# Mutating a minibinder against RaiA

The target is the bacterial ribosome-associated translation inhibitor RaiA.

Target sequence: MDVRITTRHVSLSDSFAAHATERAHKLAKYEPRLIAVDLIFEDDHGQFSTEARAEVPGIPTLVARATGTSKRKTLDEAMQKLGRRLRRERSKRVDHQAPPSGAVIGE

Starting binder sequence: DGGYRLAFRVEDKPYTVELVKGKAEAVLKYKDDEITVKYRLSGNLLILTKPDGNKFYISSEEKIKKIREALQ

All structures and binding effects here are computed rather than measured, and may be mistaken.

## Trial 1

The E11P+R40I+I47V+F56L variant is predicted to bind far less avidly than the baseline, here the starting design. Two salt bridges disappear: binder E11 to target R8, and binder R40 to target D14. Neither proline nor isoleucine can supply the charge. Binder V47 loses a marginal contact with target D14, while L56 still rests against target T6. The lost charge pairs are a plausible cause, though neither is tested alone.

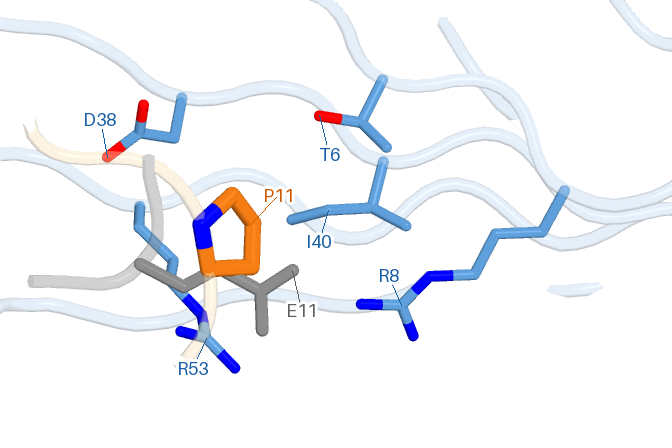
E11P near target T6, R8, D38, I40 and R53, with the old side chain gray, the new one orange and target residues blue. Throughout, dashed lines are the polar contacts of just the one model drawn; the text counts only contacts that most of the models share.

## Trial 2

If the binder takes on E11Y+I47P+N54R+Y57H, its predicted engagement with the target is severely impaired. In the baseline, binder Y57 lies against target I5, T7, L12 and A17, and binder N54 hydrogen-bonds to the backbone of target H9. The variant cannot be placed reliably, so its contacts are unknown. Histidine may cover the site poorly, and proline may disrupt binder strand 5.

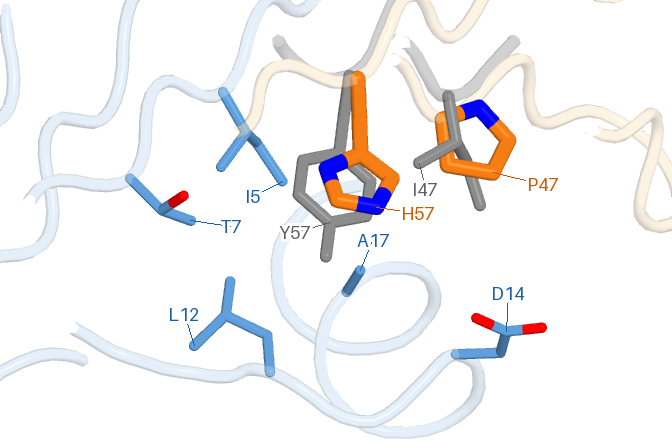
Y57H and I47P laid onto the earlier design's pose, with target I5, T7, L12, D14 and A17.

## Trial 3

Once V20K is made, the modelled interaction stays about as strong as the baseline's. Neither valine nor lysine makes a lasting target contact from this position on binder strand 2, which probably explains why the added charge is tolerated. The mutation is not kept.

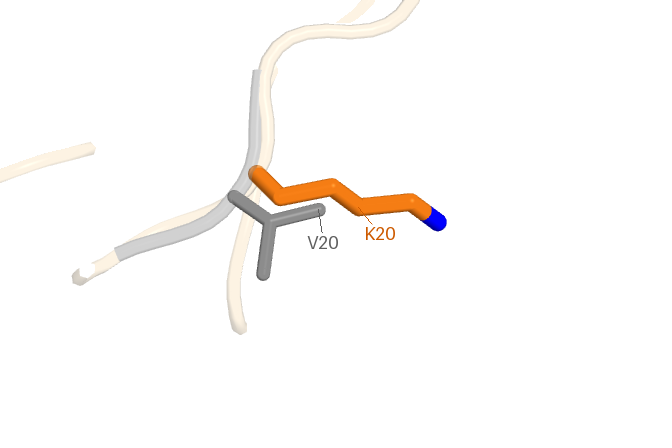
V20K, with no target residue close enough to draw.

## Trial 4

According to the prediction, R9K+L45I+Y57M+S59L binds far worse than the baseline. Binder M57 keeps its backbone pairing and packing with target I5 but gives up tyrosine's contacts with target T7, L12 and A17. Binder K9 lacks arginine's salt bridge to target E55. Binder I45 still meets target A17, and L59 gains contacts with target I5 and T21. That extra packing apparently cannot offset the other changes.

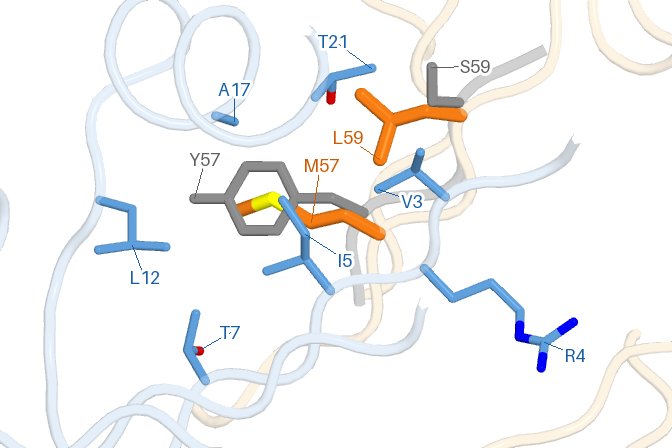
Y57M and S59L with target V3, R4, I5, T7, L12, A17 and T21.

## Trial 5

Of the baseline and the R9Y+N54W+F56I+S59Q variant, the better predicted binder is the baseline, by a wide margin. Three mutations fall on binder strand 6, which pairs with the target's first strand, and R9Y removes the charge that meets target E55. No dependable arrangement of the complex emerges, so contacts cannot show which change matters.

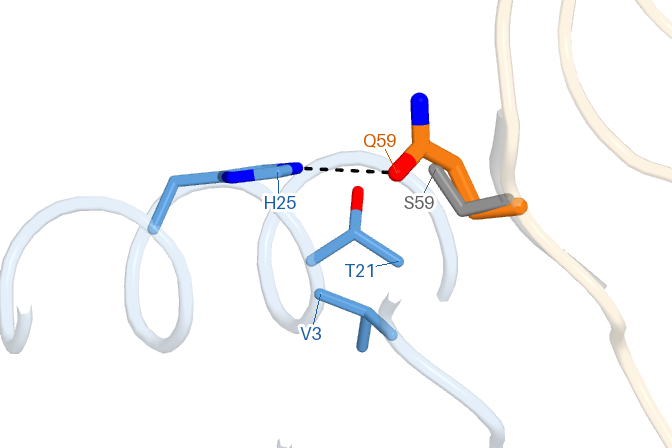
S59Q with target V3, T21 and H25.

## Trial 6

With R40Q+K55I+F56D+I58L, the design ranks far below the baseline in predicted binding. Binder Q40 loses the salt bridge to target D14, and binder S42 loses its hydrogen bond to the same residue. On binder strand 6, I55 keeps the backbone bonds to target T7, D56 trades aromatic packing against target T6 for a hydrogen bond, and L58 reaches target R4. Intact strand pairing appears insufficient without suitable side chains around it.

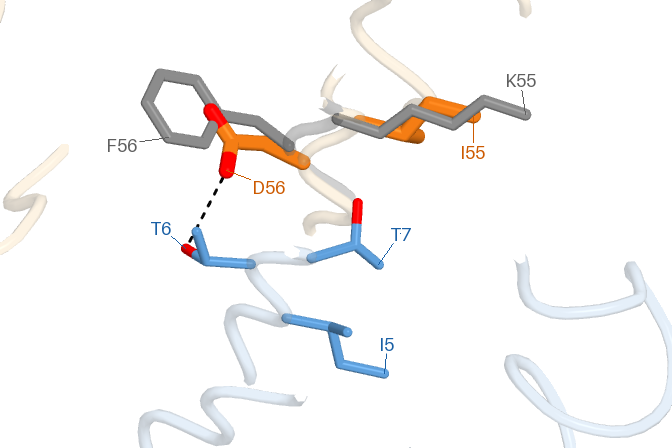
K55I and F56D with target I5, T6 and T7.

## Trial 7

The R40N+L45W+N54H+K55S variant is expected to bind far less avidly than the baseline. R40N removes the positive partner of target D14, and L45W puts a bulky ring where leucine meets A17 on the target helix. Lost charge and crowding are possible causes, but the modelled complex is too uncertain to confirm either.

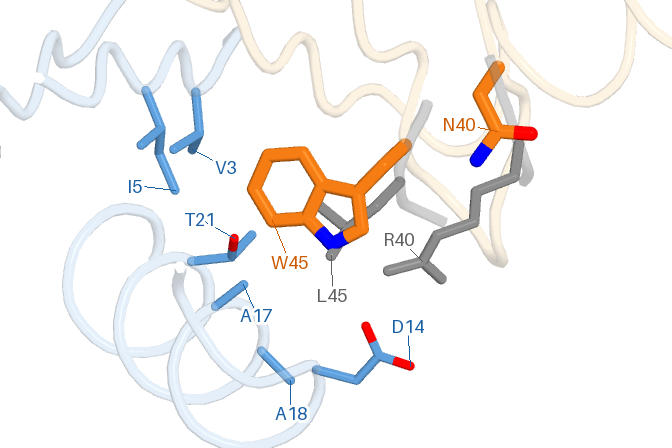
L45W and R40N with target V3, I5, D14, A17, A18 and T21.

## Trial 8

Once K55D is made, the predicted interaction is weakened. Both lysine and aspartate bond to target T7 through their backbone, so the contacts do not explain the drop. The charge reversal or aspartate's low preference for strands may be responsible. The starting design remains the baseline.

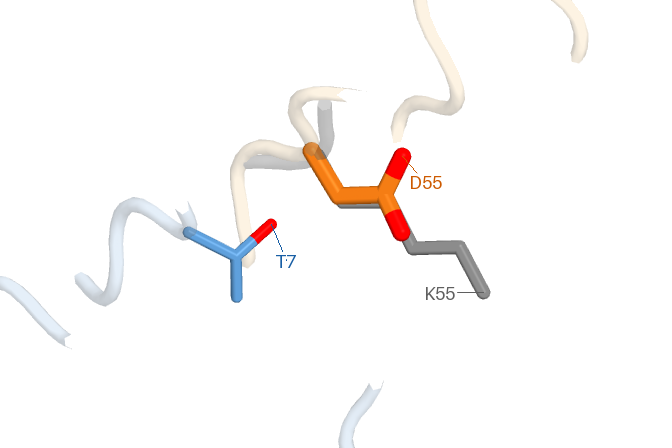
K55D with target T7.

## Trial 9

If the binder takes on S59A, its engagement with the target is predicted to improve. This strand 6 position keeps its backbone pairing and packing with target V3, and now also meets T21 on the target helix. Dropping the hydroxyl probably suits the largely nonpolar surface between those residues. S59A joins the baseline.

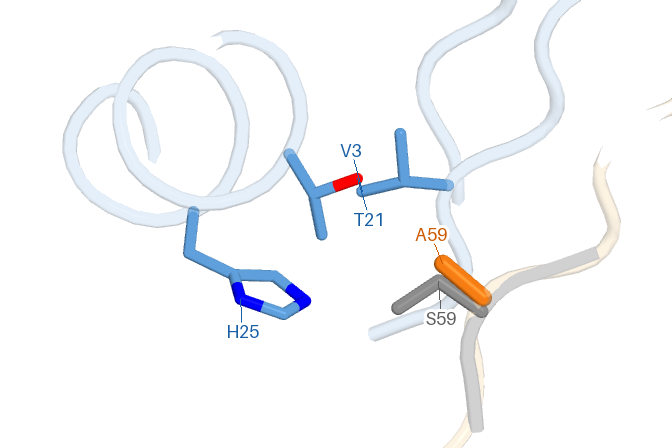
S59A with target V3, T21 and H25.

## Trial 10

According to the prediction, G3S binds much as the baseline does. Binder position 3, on strand 1, has no persistent target contact as glycine or serine, so the new hydroxyl seems to have nothing to engage. Glycine stays.

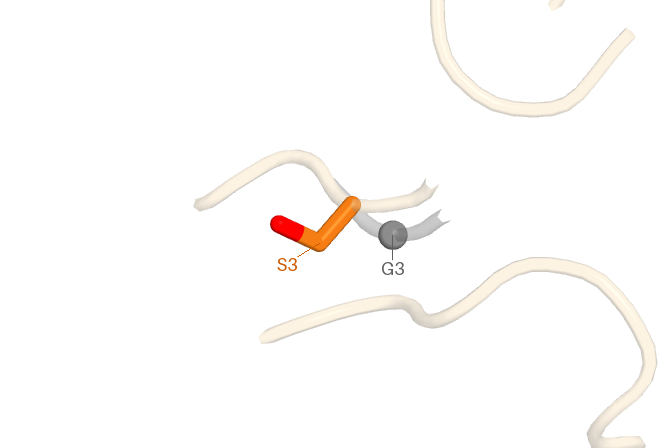
G3S, with no target residue near enough to show.

## Trial 11

Between the baseline and the L45M variant, the better predicted binder is the variant. Both side chains sit against target A17 from binder strand 5, so no new contact accounts for the gain. Flexible, unbranched methionine may simply fit the helix surface more closely. The baseline now carries L45M+S59A.

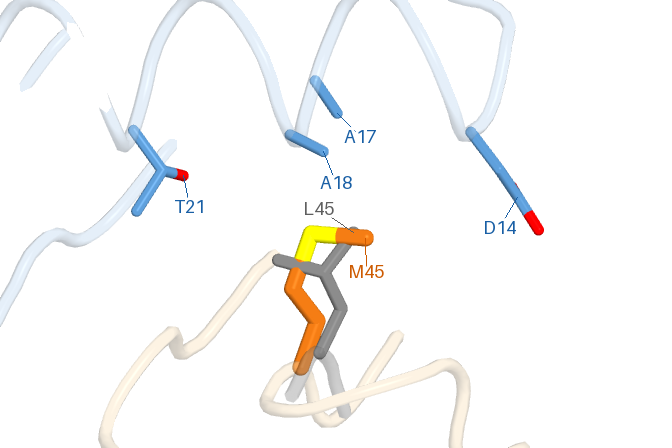
L45M with target D14, A17, A18 and T21.

## Trial 12

With E11Y+I47T+K55V+K63R, predicted binding falls far below the baseline. Binder Y11 spreads across target D38, I40, E51 and R53 and hydrogen-bonds to that E51, but forfeits the salt bridge to target R8. Target D14 loses its hydrogen bond from binder S42 and its faint contact with binder position 47. Binder V55 and R63 preserve the bonds to target T7 and D2, respectively. The lost polar interactions may outweigh tyrosine's broader coverage.

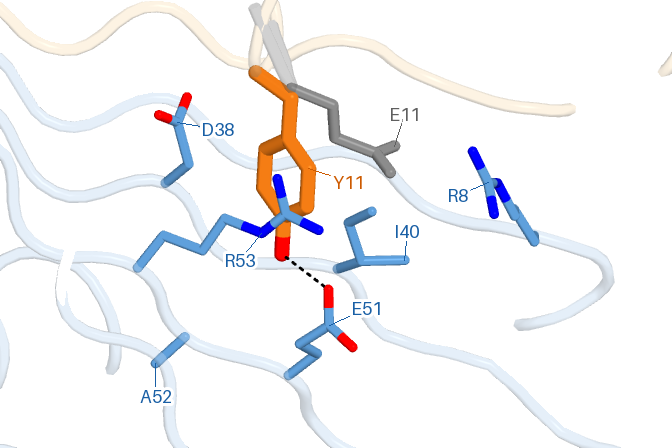
E11Y with target R8, D38, I40, E51, A52 and R53.

## Trial 13

The E11Q+F56S+Y57W+I58Q variant is predicted to bind far less avidly than the baseline. Binder Q11 loses the salt bridge to target R8, and S56 only grazes target I5 and T6. Binder W57 covers the same residues as tyrosine and hydrogen-bonds to target D14, while Q58 meets target R4. However, binder S42, M45 and A59 lose their contacts with the target helix, perhaps because the larger ring holds it away.

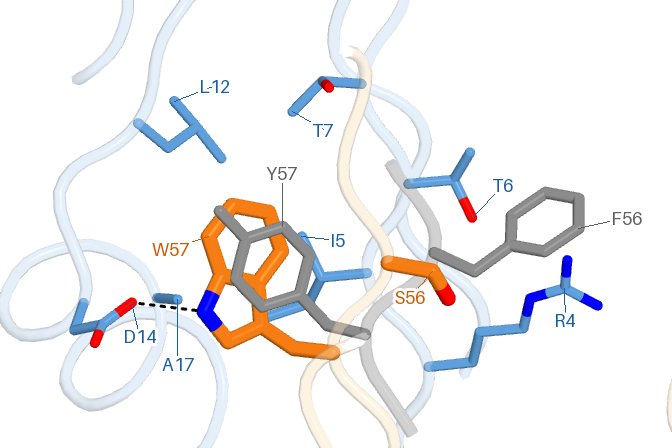
Y57W and F56S with target R4, I5, T6, T7, L12, D14 and A17.

## Trial 14

If the binder takes on V27P+N54D+Y57F+S60N, its predicted engagement is enhanced. Binder D54 keeps asparagine's contacts and adds a hydrogen bond to target T7, and its charge may also suit neighbouring target R8. Binder F57 loses the packing with target T7 and the hydrogen bond to the target L12 backbone, but still covers target I5, L12 and A17. This suggests that the ring matters more than the hydroxyl.

Binder N60 bonds to target D2 as serine does, P27 has no stable target contact, and M45 now also reaches target A18. No single mutation can be credited, and all four enter the baseline.

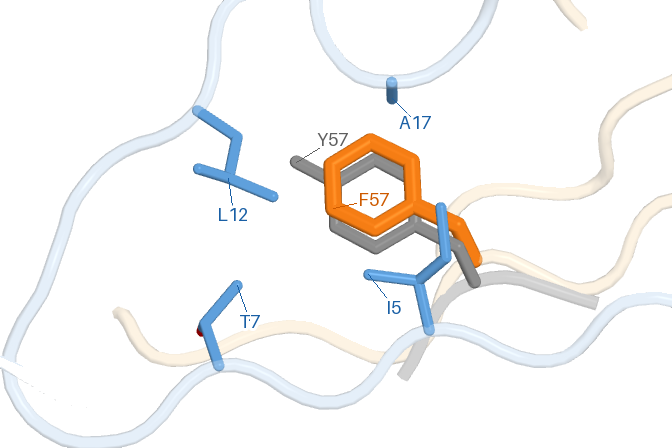
Y57F with target I5, T7, L12 and A17.

## Trial 15

Once V10P is made, the computed interaction remains at about baseline strength. Either residue only skims target R4, T6 and D38 from binder strand 1. Binder E11 gains a backbone hydrogen bond to target D38 while binder A59 loses packing with target V3, and these shifts may cancel. Valine is retained.

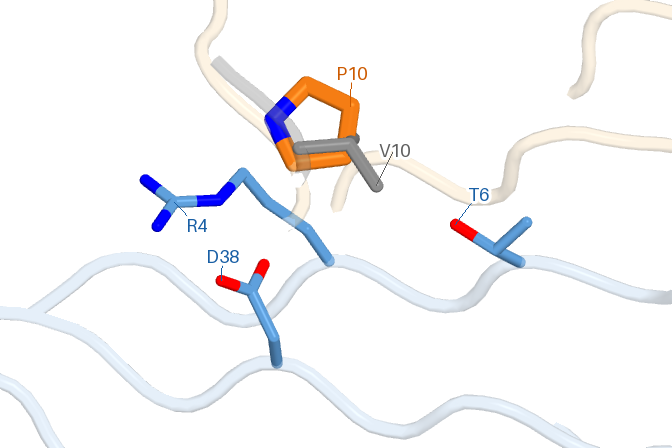
V10P with target R4, T6 and D38.

## Trial 16

According to the prediction, E11R+M45R+F57L+A59N binds worse than the baseline. Binder R11 gains a salt bridge to target E51 but puts positive charge beside target R8 and R53, both partners of the former glutamate. Binder R45 only brushes the target helix, L57 falls short of target L12 and A17, and binder R40 and S42 release target D14. New bonds, including binder N59 to target H25 and binder D12 to target R53, apparently do not compensate.

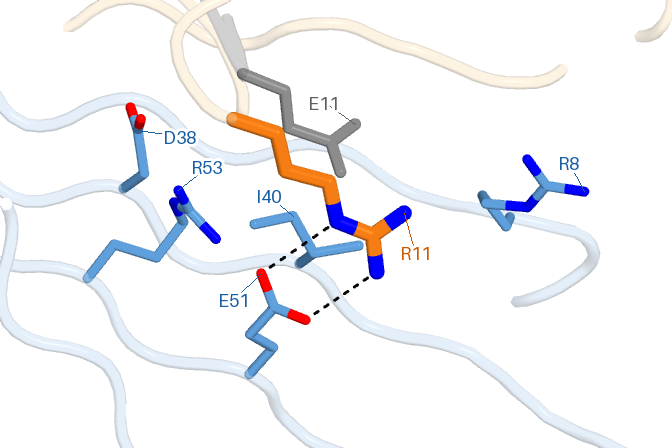
E11R with target R8, D38, I40, E51 and R53.

## Trial 17

Of the baseline and the I47V variant, neither is clearly the better predicted binder. The shorter side chain loses a slight contact with target D14, which binder M45 now lies against. This suggests that I47V is not the main problem in trial 1, although the background differs. Isoleucine stays.

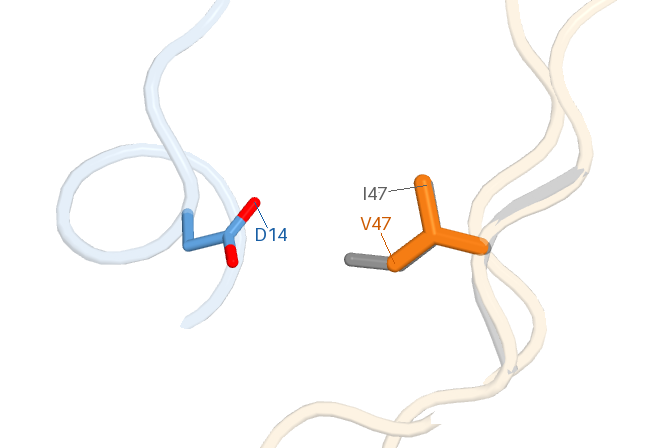
I47V with target D14.

## Trial 18

With F57D, the design ranks far below the baseline in predicted binding. Aspartate keeps the backbone pairing and packing with target I5 but no longer reaches target L12 or A17, and binder D54 loses its hydrogen bond to target T7. The likely cost is replacing a broad ring with a short, charged group on a hydrophobic patch. The mutation is dropped.

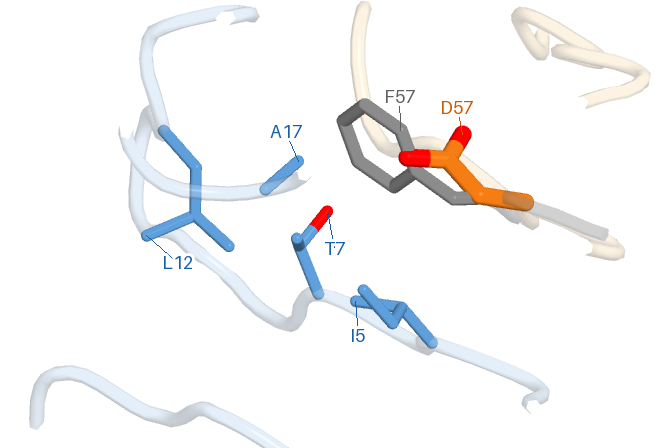
F57D with target I5, T7, L12 and A17.

## Final design

The best design comes from trial 14 and carries V27P+L45M+N54D+Y57F+S59A+S60N. It is predicted to bind far better than the starting design, with a confidently modelled interface.

Final sequence: DGGYRLAFRVEDKPYTVELVKGKAEAPLKYKDDEITVKYRLSGNMLILTKPDGDKFFIANEEKIKKIREALQ

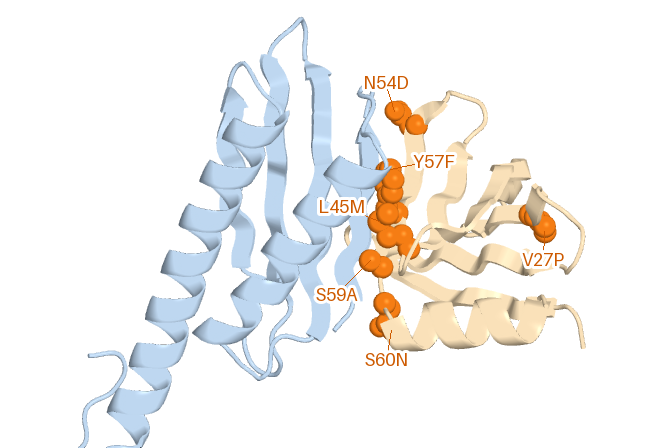
The final complex, with the target pale blue, the binder pale orange and side chains that differ from the start as orange spheres.

## What RaiA wants from a binder

The predictions favor a binder strand paired with the target's first strand, with backbone bonds from binder positions 55, 57 and 59 to target T7, I5 and V3. Side chains then cover the surface between that strand and the target helix. Phenylalanine or tyrosine at binder 57 spans target I5, L12 and A17, methionine at 45 meets target A17 and A18, and alanine at 59 fits against target V3 and T21. Binder F56 covers target T6.

Around this core, the favored design pairs binder E11 with target R8 and R53, binder R40 and S42 with target D14, binder D54 with target T7 and H9, and binder N60 and K63 with target D2. None of these polar positions is mutated alone, so their individual value is less certain.

The predictions most directly disfavor aspartate at binder 55 or 57. Combined mutations also argue against methionine, leucine, histidine or tryptophan at 57, and against removing the binder's charges at 11 and 40, even when new contacts appear in exchange.